The target was the FAD assembly factor SdhE from Acidisoma.

Target sequence: MSDSVPDLDQRRRRLLFRATHRGTHELDLLIGGFVSSRLHAFTTDELTEIERLLELPEPDLAEWLTRRQAVPPALDHPLLQAMIAAGGK

Starting minibinder sequence: SEEELSKEEVEKRKEEFIKAIIKYMGKEKVESIFSGEYDEGVYREGDRFYLFLEYKDENGKSKRLFVDLLFKDGKFIVKRLMILPSNN

Predicted starting complex, target first:
Amino acid sequence: MSDSVPDLDQRRRRLLFRATHRGTHELDLLIGGFVSSRLHAFTTDELTEIERLLELPEPDLAEWLTRRQAVPPALDHPLLQAMIAAGGK
Amino acid sequence: SEEELSKEEVEKRKEEFIKAIIKYMGKEKVESIFSGEYDEGVYREGDRFYLFLEYKDENGKSKRLFVDLLFKDGKFIVKRLMILPSNN
Repeated sequence: MSDSVPDLDQRRRRLLFRATHRGTHELDLLIGGFVSSRLHAFTTDELTEIERLLELPEPDLAEWLTRRQAVPPALDHPLLQAMIAAGGK
Repeated sequence: SEEELSKEEVEKRKEEFIKAIIKYMGKEKVESIFSGEYDEGVYREGDRFYLFLEYKDENGKSKRLFVDLLFKDGKFIVKRLMILPSNN
């Protein structure tokens, strides 16, 4: 009973689909893994922010997630920093 | 262009998905996953099917299986497969 797997709503399922279809194996694992690992825990505001982050250009995301460039202050957000930190493992 | 399959559509095709995944990652692991409790969703885009399945591994940790399947000549063929962490 305590080990049941709860259903995901349609918004979270679509977010997961987008997060795992980035175009490279590396980004699929980095972005998809982060989203998958937190998918049940995202608040509504966090879902909105992740959806916005996934619209950013793939080359920019790649540079930030591999730490080749710092995130510009105008685009900085705790969730983006958390995603970068998760990719460092 | 992609659409999520209904629960009925998933159940109709589940045995075919399982057969294809077994060919890719082996019978014992796949049967362990599908014999336990799991939650699944499937997206379709033309002849491509994207299965997401959340399950508990042998240590009770949540994982997510992602499978990219091609439907060709009446059969499903796995094109890629990932196991991702989950926080459930």

All structures and binding outcomes described here were computed, not measured.

The first variant carried E37L, in a binder loop where Glu37 had only grazed the target's Asp3, Ser4 and Val5. The resulting complex was predicted to be looser than that of the parent sequence, meaning the best design so far, which here was the starting binder. Leu37 left the binder without a reliable placement on the target, a result that such faint original contacts did not explain. The mutation was dropped.

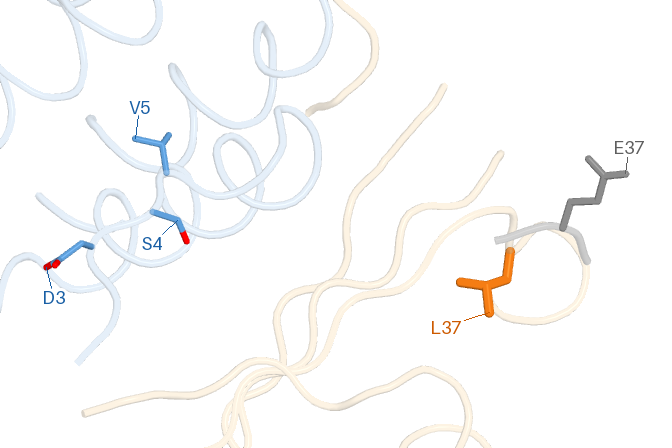
E37L beside target Asp3, Ser4 and Val5, with the old side chain in gray, the new one in orange and the target's residues in blue. Here and below, any dashes link polar atoms that lie close in one sampled model; some don't hold up in repeat predictions, and the text doesn't count them.

R64L altered the binder's third strand, where Arg64 had rested against target Leu16 and hydrogen-bonded to both the side chain and the backbone of target Ser36. Applied to the parent sequence, it yielded a much looser predicted binder and was discarded. No dependable complex emerged. A leucine side chain cannot form hydrogen bonds, so the loss of the link to Ser36 was a plausible cause.

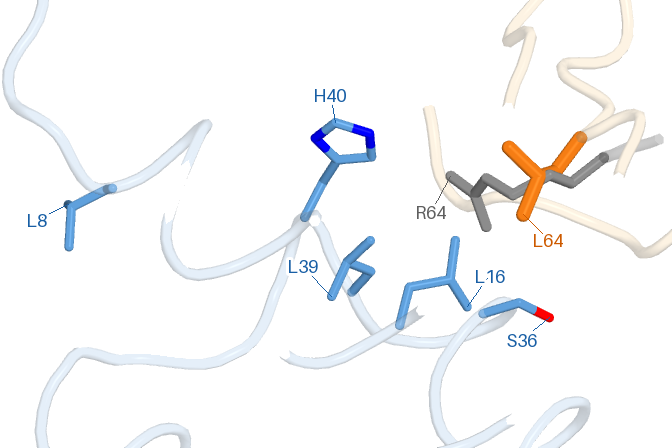
R64L with target Leu8, Leu16, Ser36, Leu39 and His40.

D39L replaced a binder loop aspartate that had formed a salt bridge with target Arg13 while lying against the similarly charged target Asp7. With this mutation, the predicted verdict was improvement, and the variant became the parent sequence. Leu39 made no lasting contact with the target. Elsewhere, binder Glu54 stopped packing against target His40, and binder Asn87 lost its packing and backbone hydrogen bond with target Ser37. The gain may have come from relieving repulsion with Asp7, which could have outweighed the lost salt bridge.

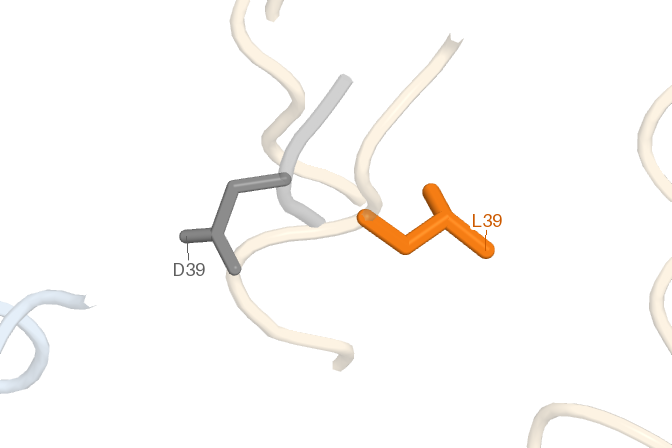
D39L, with the old binder laid onto the new pose and no target residue near enough to be drawn.

In the binder's fourth strand, R80S shortened an arginine that had formed a salt bridge with target Asp28. With serine there, the binder was expected to underperform the parent sequence by a wide margin, and Arg80 was kept. The variant could not be placed on the target with confidence. Serine is polar, but it probably lacked both the reach and the positive charge needed to pair with Asp28.

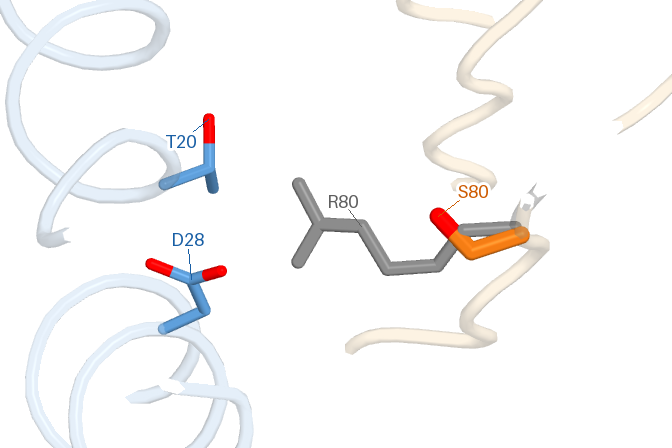
R80S, laid onto the earlier design's pose, with target Thr20 and Asp28.

D73G removed the side chain of a binder loop residue that had no persistent contact with the target. The modelled complex was about as tight as that of the parent sequence, which stayed in place. Gly73 also made no steady contact, suggesting that neither the lost charge nor the added flexibility mattered much away from the interface.

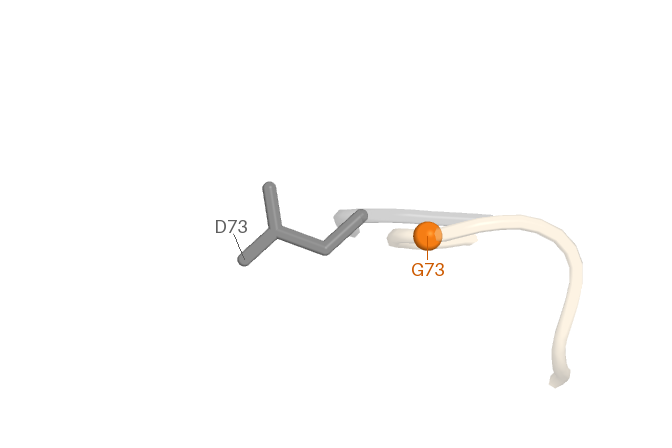
D73G, with no target residue near enough to be drawn.

F52R changed the binder's second strand, where Phe52 had packed against Leu16 and Phe17 of a target helix. The mutation yielded a far looser predicted binder and was rejected. The variant had no reliable bound arrangement. Arginine probably suited this hydrophobic patch poorly, since burying a charge is costly and the nearby target Arg13 was also positive.

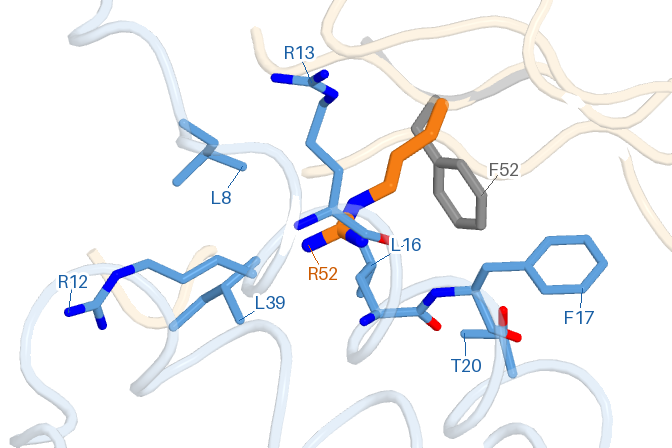
F52R, laid onto the earlier design's pose, with target residues including Arg13, Leu16 and Phe17.

N87L lay in the binder's C-terminal loop, where Asn87 now only brushed target Ser36, Ser37 and His40. When it was introduced, the computed verdict was impairment, so the asparagine stayed. Leu87 did pack against Ser37, but a new contact did not amount to a better prediction. This largely polar stretch of the target may have favored an amide over a hydrocarbon side chain.

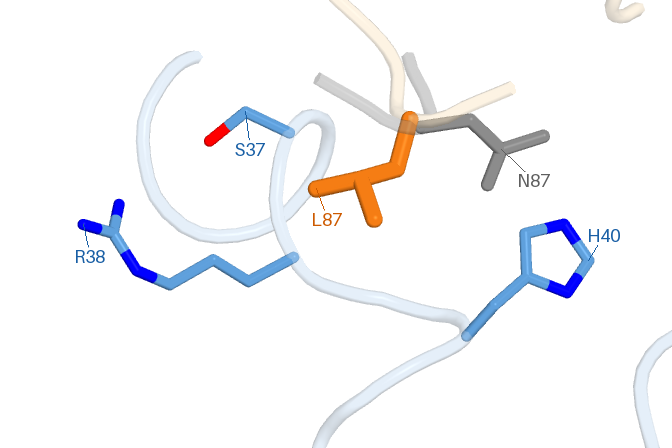
N87L with target Ser37, Arg38 and His40.

E2K reversed a charge near the binder's N-terminus, where Glu2 had lain against target Arg14 and Phe17 and formed a salt bridge with the arginine. The binder carrying it was predicted to fall far behind the parent sequence and was set aside. It found no convincing position on the target. Lysine would have turned attraction to Arg14 into repulsion, a likely source of the penalty.

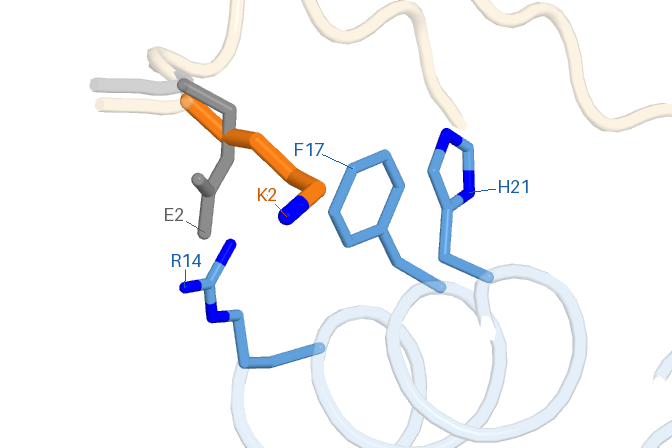
E2K, laid onto the earlier design's pose, with target Arg14, Phe17 and His21.

E2P replaced the same glutamate, the partner of target Arg14 and Phe17, with an uncharged ring. The complex was predicted to be looser than with the parent sequence, and Glu2 was retained. Pro2 still packed against Phe17 but no longer engaged Arg14. The milder penalty was consistent with losing an attraction without adding a repulsion.

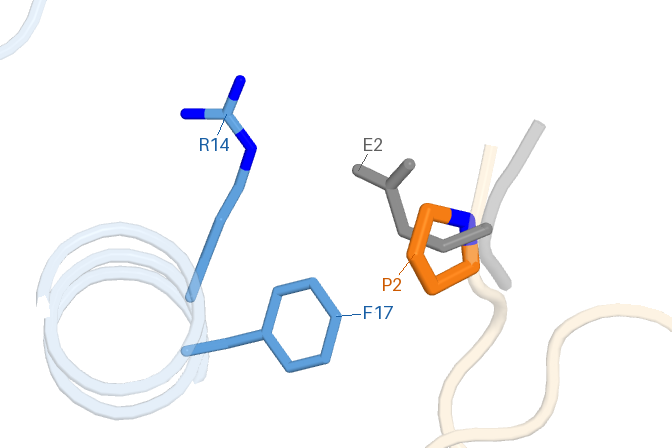
E2P with target Arg14 and Phe17.

K56Y placed an aromatic side chain on the binder's second strand, where Lys56 had made no steady contact with the target. It yielded a binder predicted to be roughly equivalent to the parent sequence and was not adopted. Tyr56 found no lasting partner either, so its larger surface apparently had little to contribute.

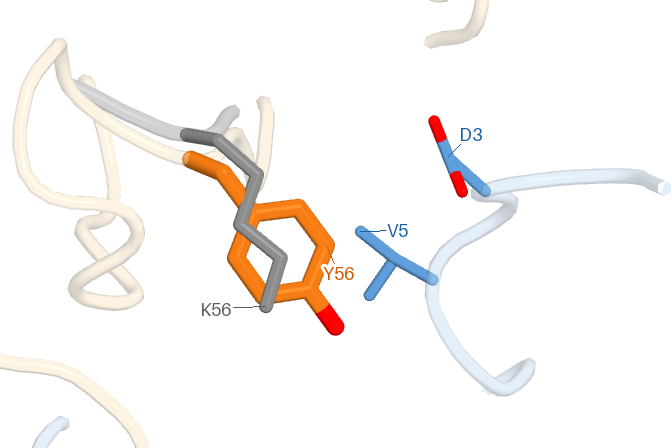
K56Y with target Asp3 and Val5.

E40H altered the binder's first strand, where Glu40 had packed against target Leu8. With histidine in its place, the predicted verdict was severe impairment, and the parent sequence was unchanged. No trustworthy complex was obtained. The Leu8 contact alone did not explain so large an effect, although the negative charge may have been useful near the target's arginine-rich helix.

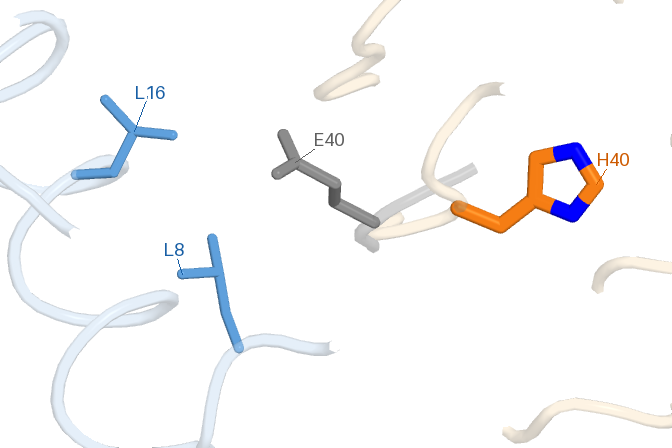
E40H, laid onto the earlier design's pose, with target Leu8 and Leu16.

R80G removed the binder side chain that had paired with target Asp28. The variant was expected to underperform the parent sequence badly and was discarded. Like the serine variant, it lacked a reliable bound position. Glycine can also destabilize a strand, but the result shared by both variants pointed to the missing arginine and its salt bridge.

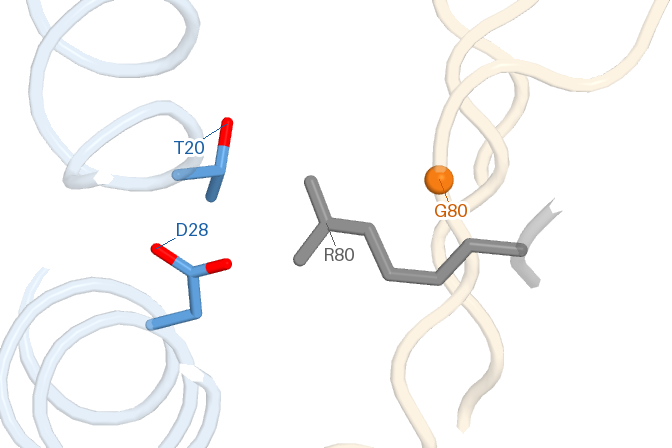
R80G with target Thr20 and Asp28.

R64N put a short amide in place of the binder arginine that had touched target Leu16 and hydrogen-bonded to target Ser36. The predicted complex was much tighter than with the parent sequence, and D39L/R64N took over that role. Asn64 kept a hydrogen bond to Ser36, which leucine could not have supplied.

Neighboring contacts also shifted. Binder Phe52 moved from target Phe17 to target Arg13 and binder Phe66 from target His21 to target Leu16, while binder Lys7 gained contact with target Met1 and binder Pro85 lost contact with target Gly33. Keeping the Ser36 bond while shedding a positive charge may have let the sheet settle more favorably against the target.

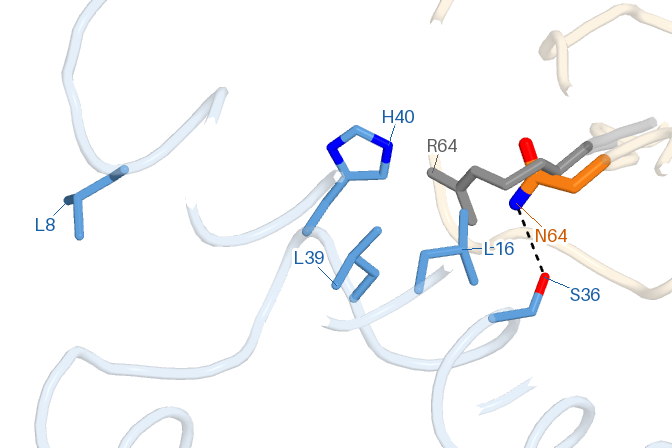
R64N with target Leu8, Leu16, Ser36, Leu39 and His40.

N87L was then tested on this new parent sequence, in which binder Asn87 had packed against target Ser37, Arg38 and His40 and hydrogen-bonded to the His40 backbone. Here it yielded a far looser predicted binder and was again dropped. Leu87 touched His40 and made a backbone-to-backbone hydrogen bond with Ser37, but the bond to His40 was gone, as was the contact between binder Lys7 and target Met1. The penalty was probably larger this time because the asparagine had been more closely engaged.

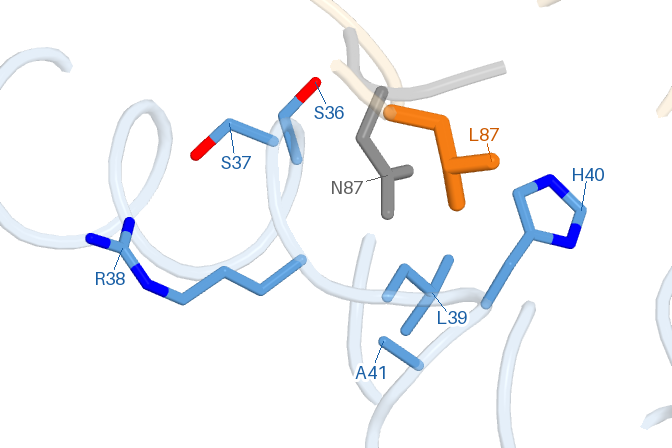
N87L with the target stretch from Ser36 to Ala41.

E2V substituted a small, branched hydrophobic residue for binder Glu2, which had retained its salt bridge to target Arg14 and its contact with target Phe17. The computed verdict was a large impairment, so the glutamate remained. Val2 kept only the Phe17 contact, and binder Lys7 again parted from target Met1. All three replacements at position 2 had removed a negative charge, which suggested that packing on Phe17 was not enough. The contacts did not explain why valine cost more than proline had in the earlier background.

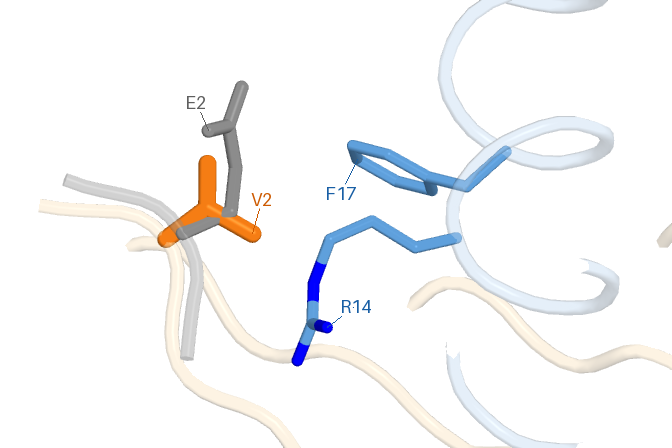
E2V with target Arg14 and Phe17.

N64W introduced a large aromatic side chain where binder Asn64 had hydrogen-bonded to target Ser36. With it included, the binder was predicted to outbind the parent sequence, and the mutation was kept. Trp64 packed against target Leu8, Leu16 and Ser36 and hydrogen-bonded to the Ser36 backbone. Tryptophan probably suited the site because its indole combines a broad nonpolar face with a hydrogen bond donor, which leucine lacks.

Binder Glu54 also gained packing against target His40, and binder Pro85 against target Ser37. The contact between binder Lys7 and target Met1 disappeared, and so did the salt bridge between binder Glu2 and target Arg14. That bridge was therefore not indispensable in every modelled complex.

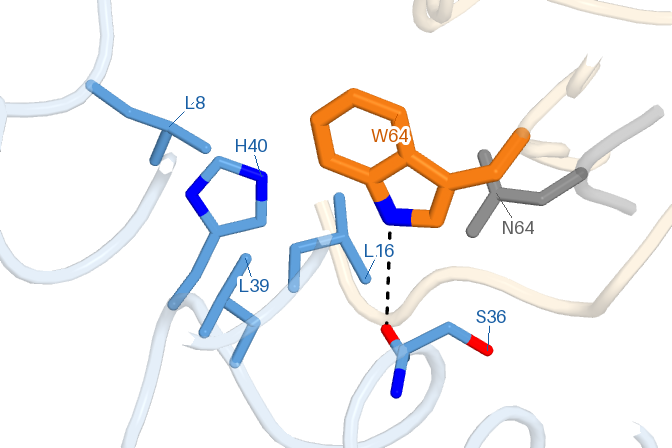
N64W with target Leu8, Leu16, Ser36, Leu39 and His40.

The best design overall was D39L/R64W relative to the starting binder. It was predicted to bind far better than the start, with a confidently modelled interface.

Final sequence: SEEELSKEEVEKRKEEFIKAIIKYMGKEKVESIFSGEYLEGVYREGDRFYLFLEYKDENGKSKWLFVDLLFKDGKFIVKRLMILPSNN

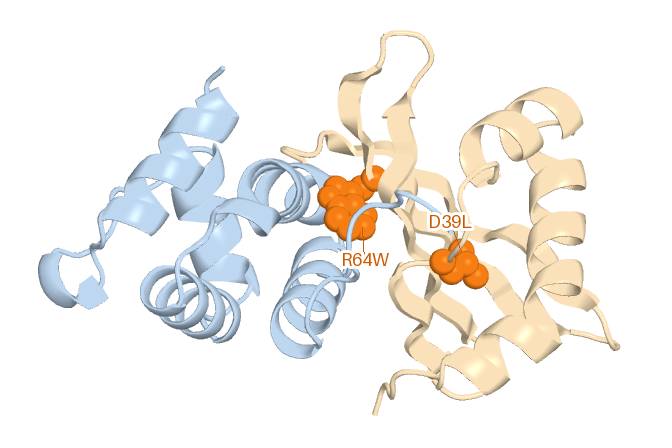
The whole final complex, with the target in pale blue, the binder in pale orange and the side chains that differ from the start as orange spheres.

The predictions favored a binder that covered the target's hydrophobic patch with aromatic side chains while satisfying the polar groups around it. Binder Phe52, Trp64 and Phe66 converged on target Leu16, and binder Tyr43 and Tyr50 covered target Phe17. At position 64, every favored residue could hydrogen-bond to target Ser36, and tryptophan fared best. Position 80 called for a long, positive arginine to reach target Asp28, and position 87 for a polar asparagine beside target Ser37 and His40. Binder Met82, Leu84 and Pro85 added packing between target Asp28 and Ser37, although their contributions were not tested.

The predictions also favored glutamate at binder positions 2 and 40, near the target's arginine-rich helix, and neutral leucine over aspartate at position 39, near target Asp7. The changes to avoid were a positive charge at position 2 or 52, a short residue at 80, and leucine at 37, 64 or 87. Mutations at 56 and 73, which had no steady hold on the target, made little predicted difference.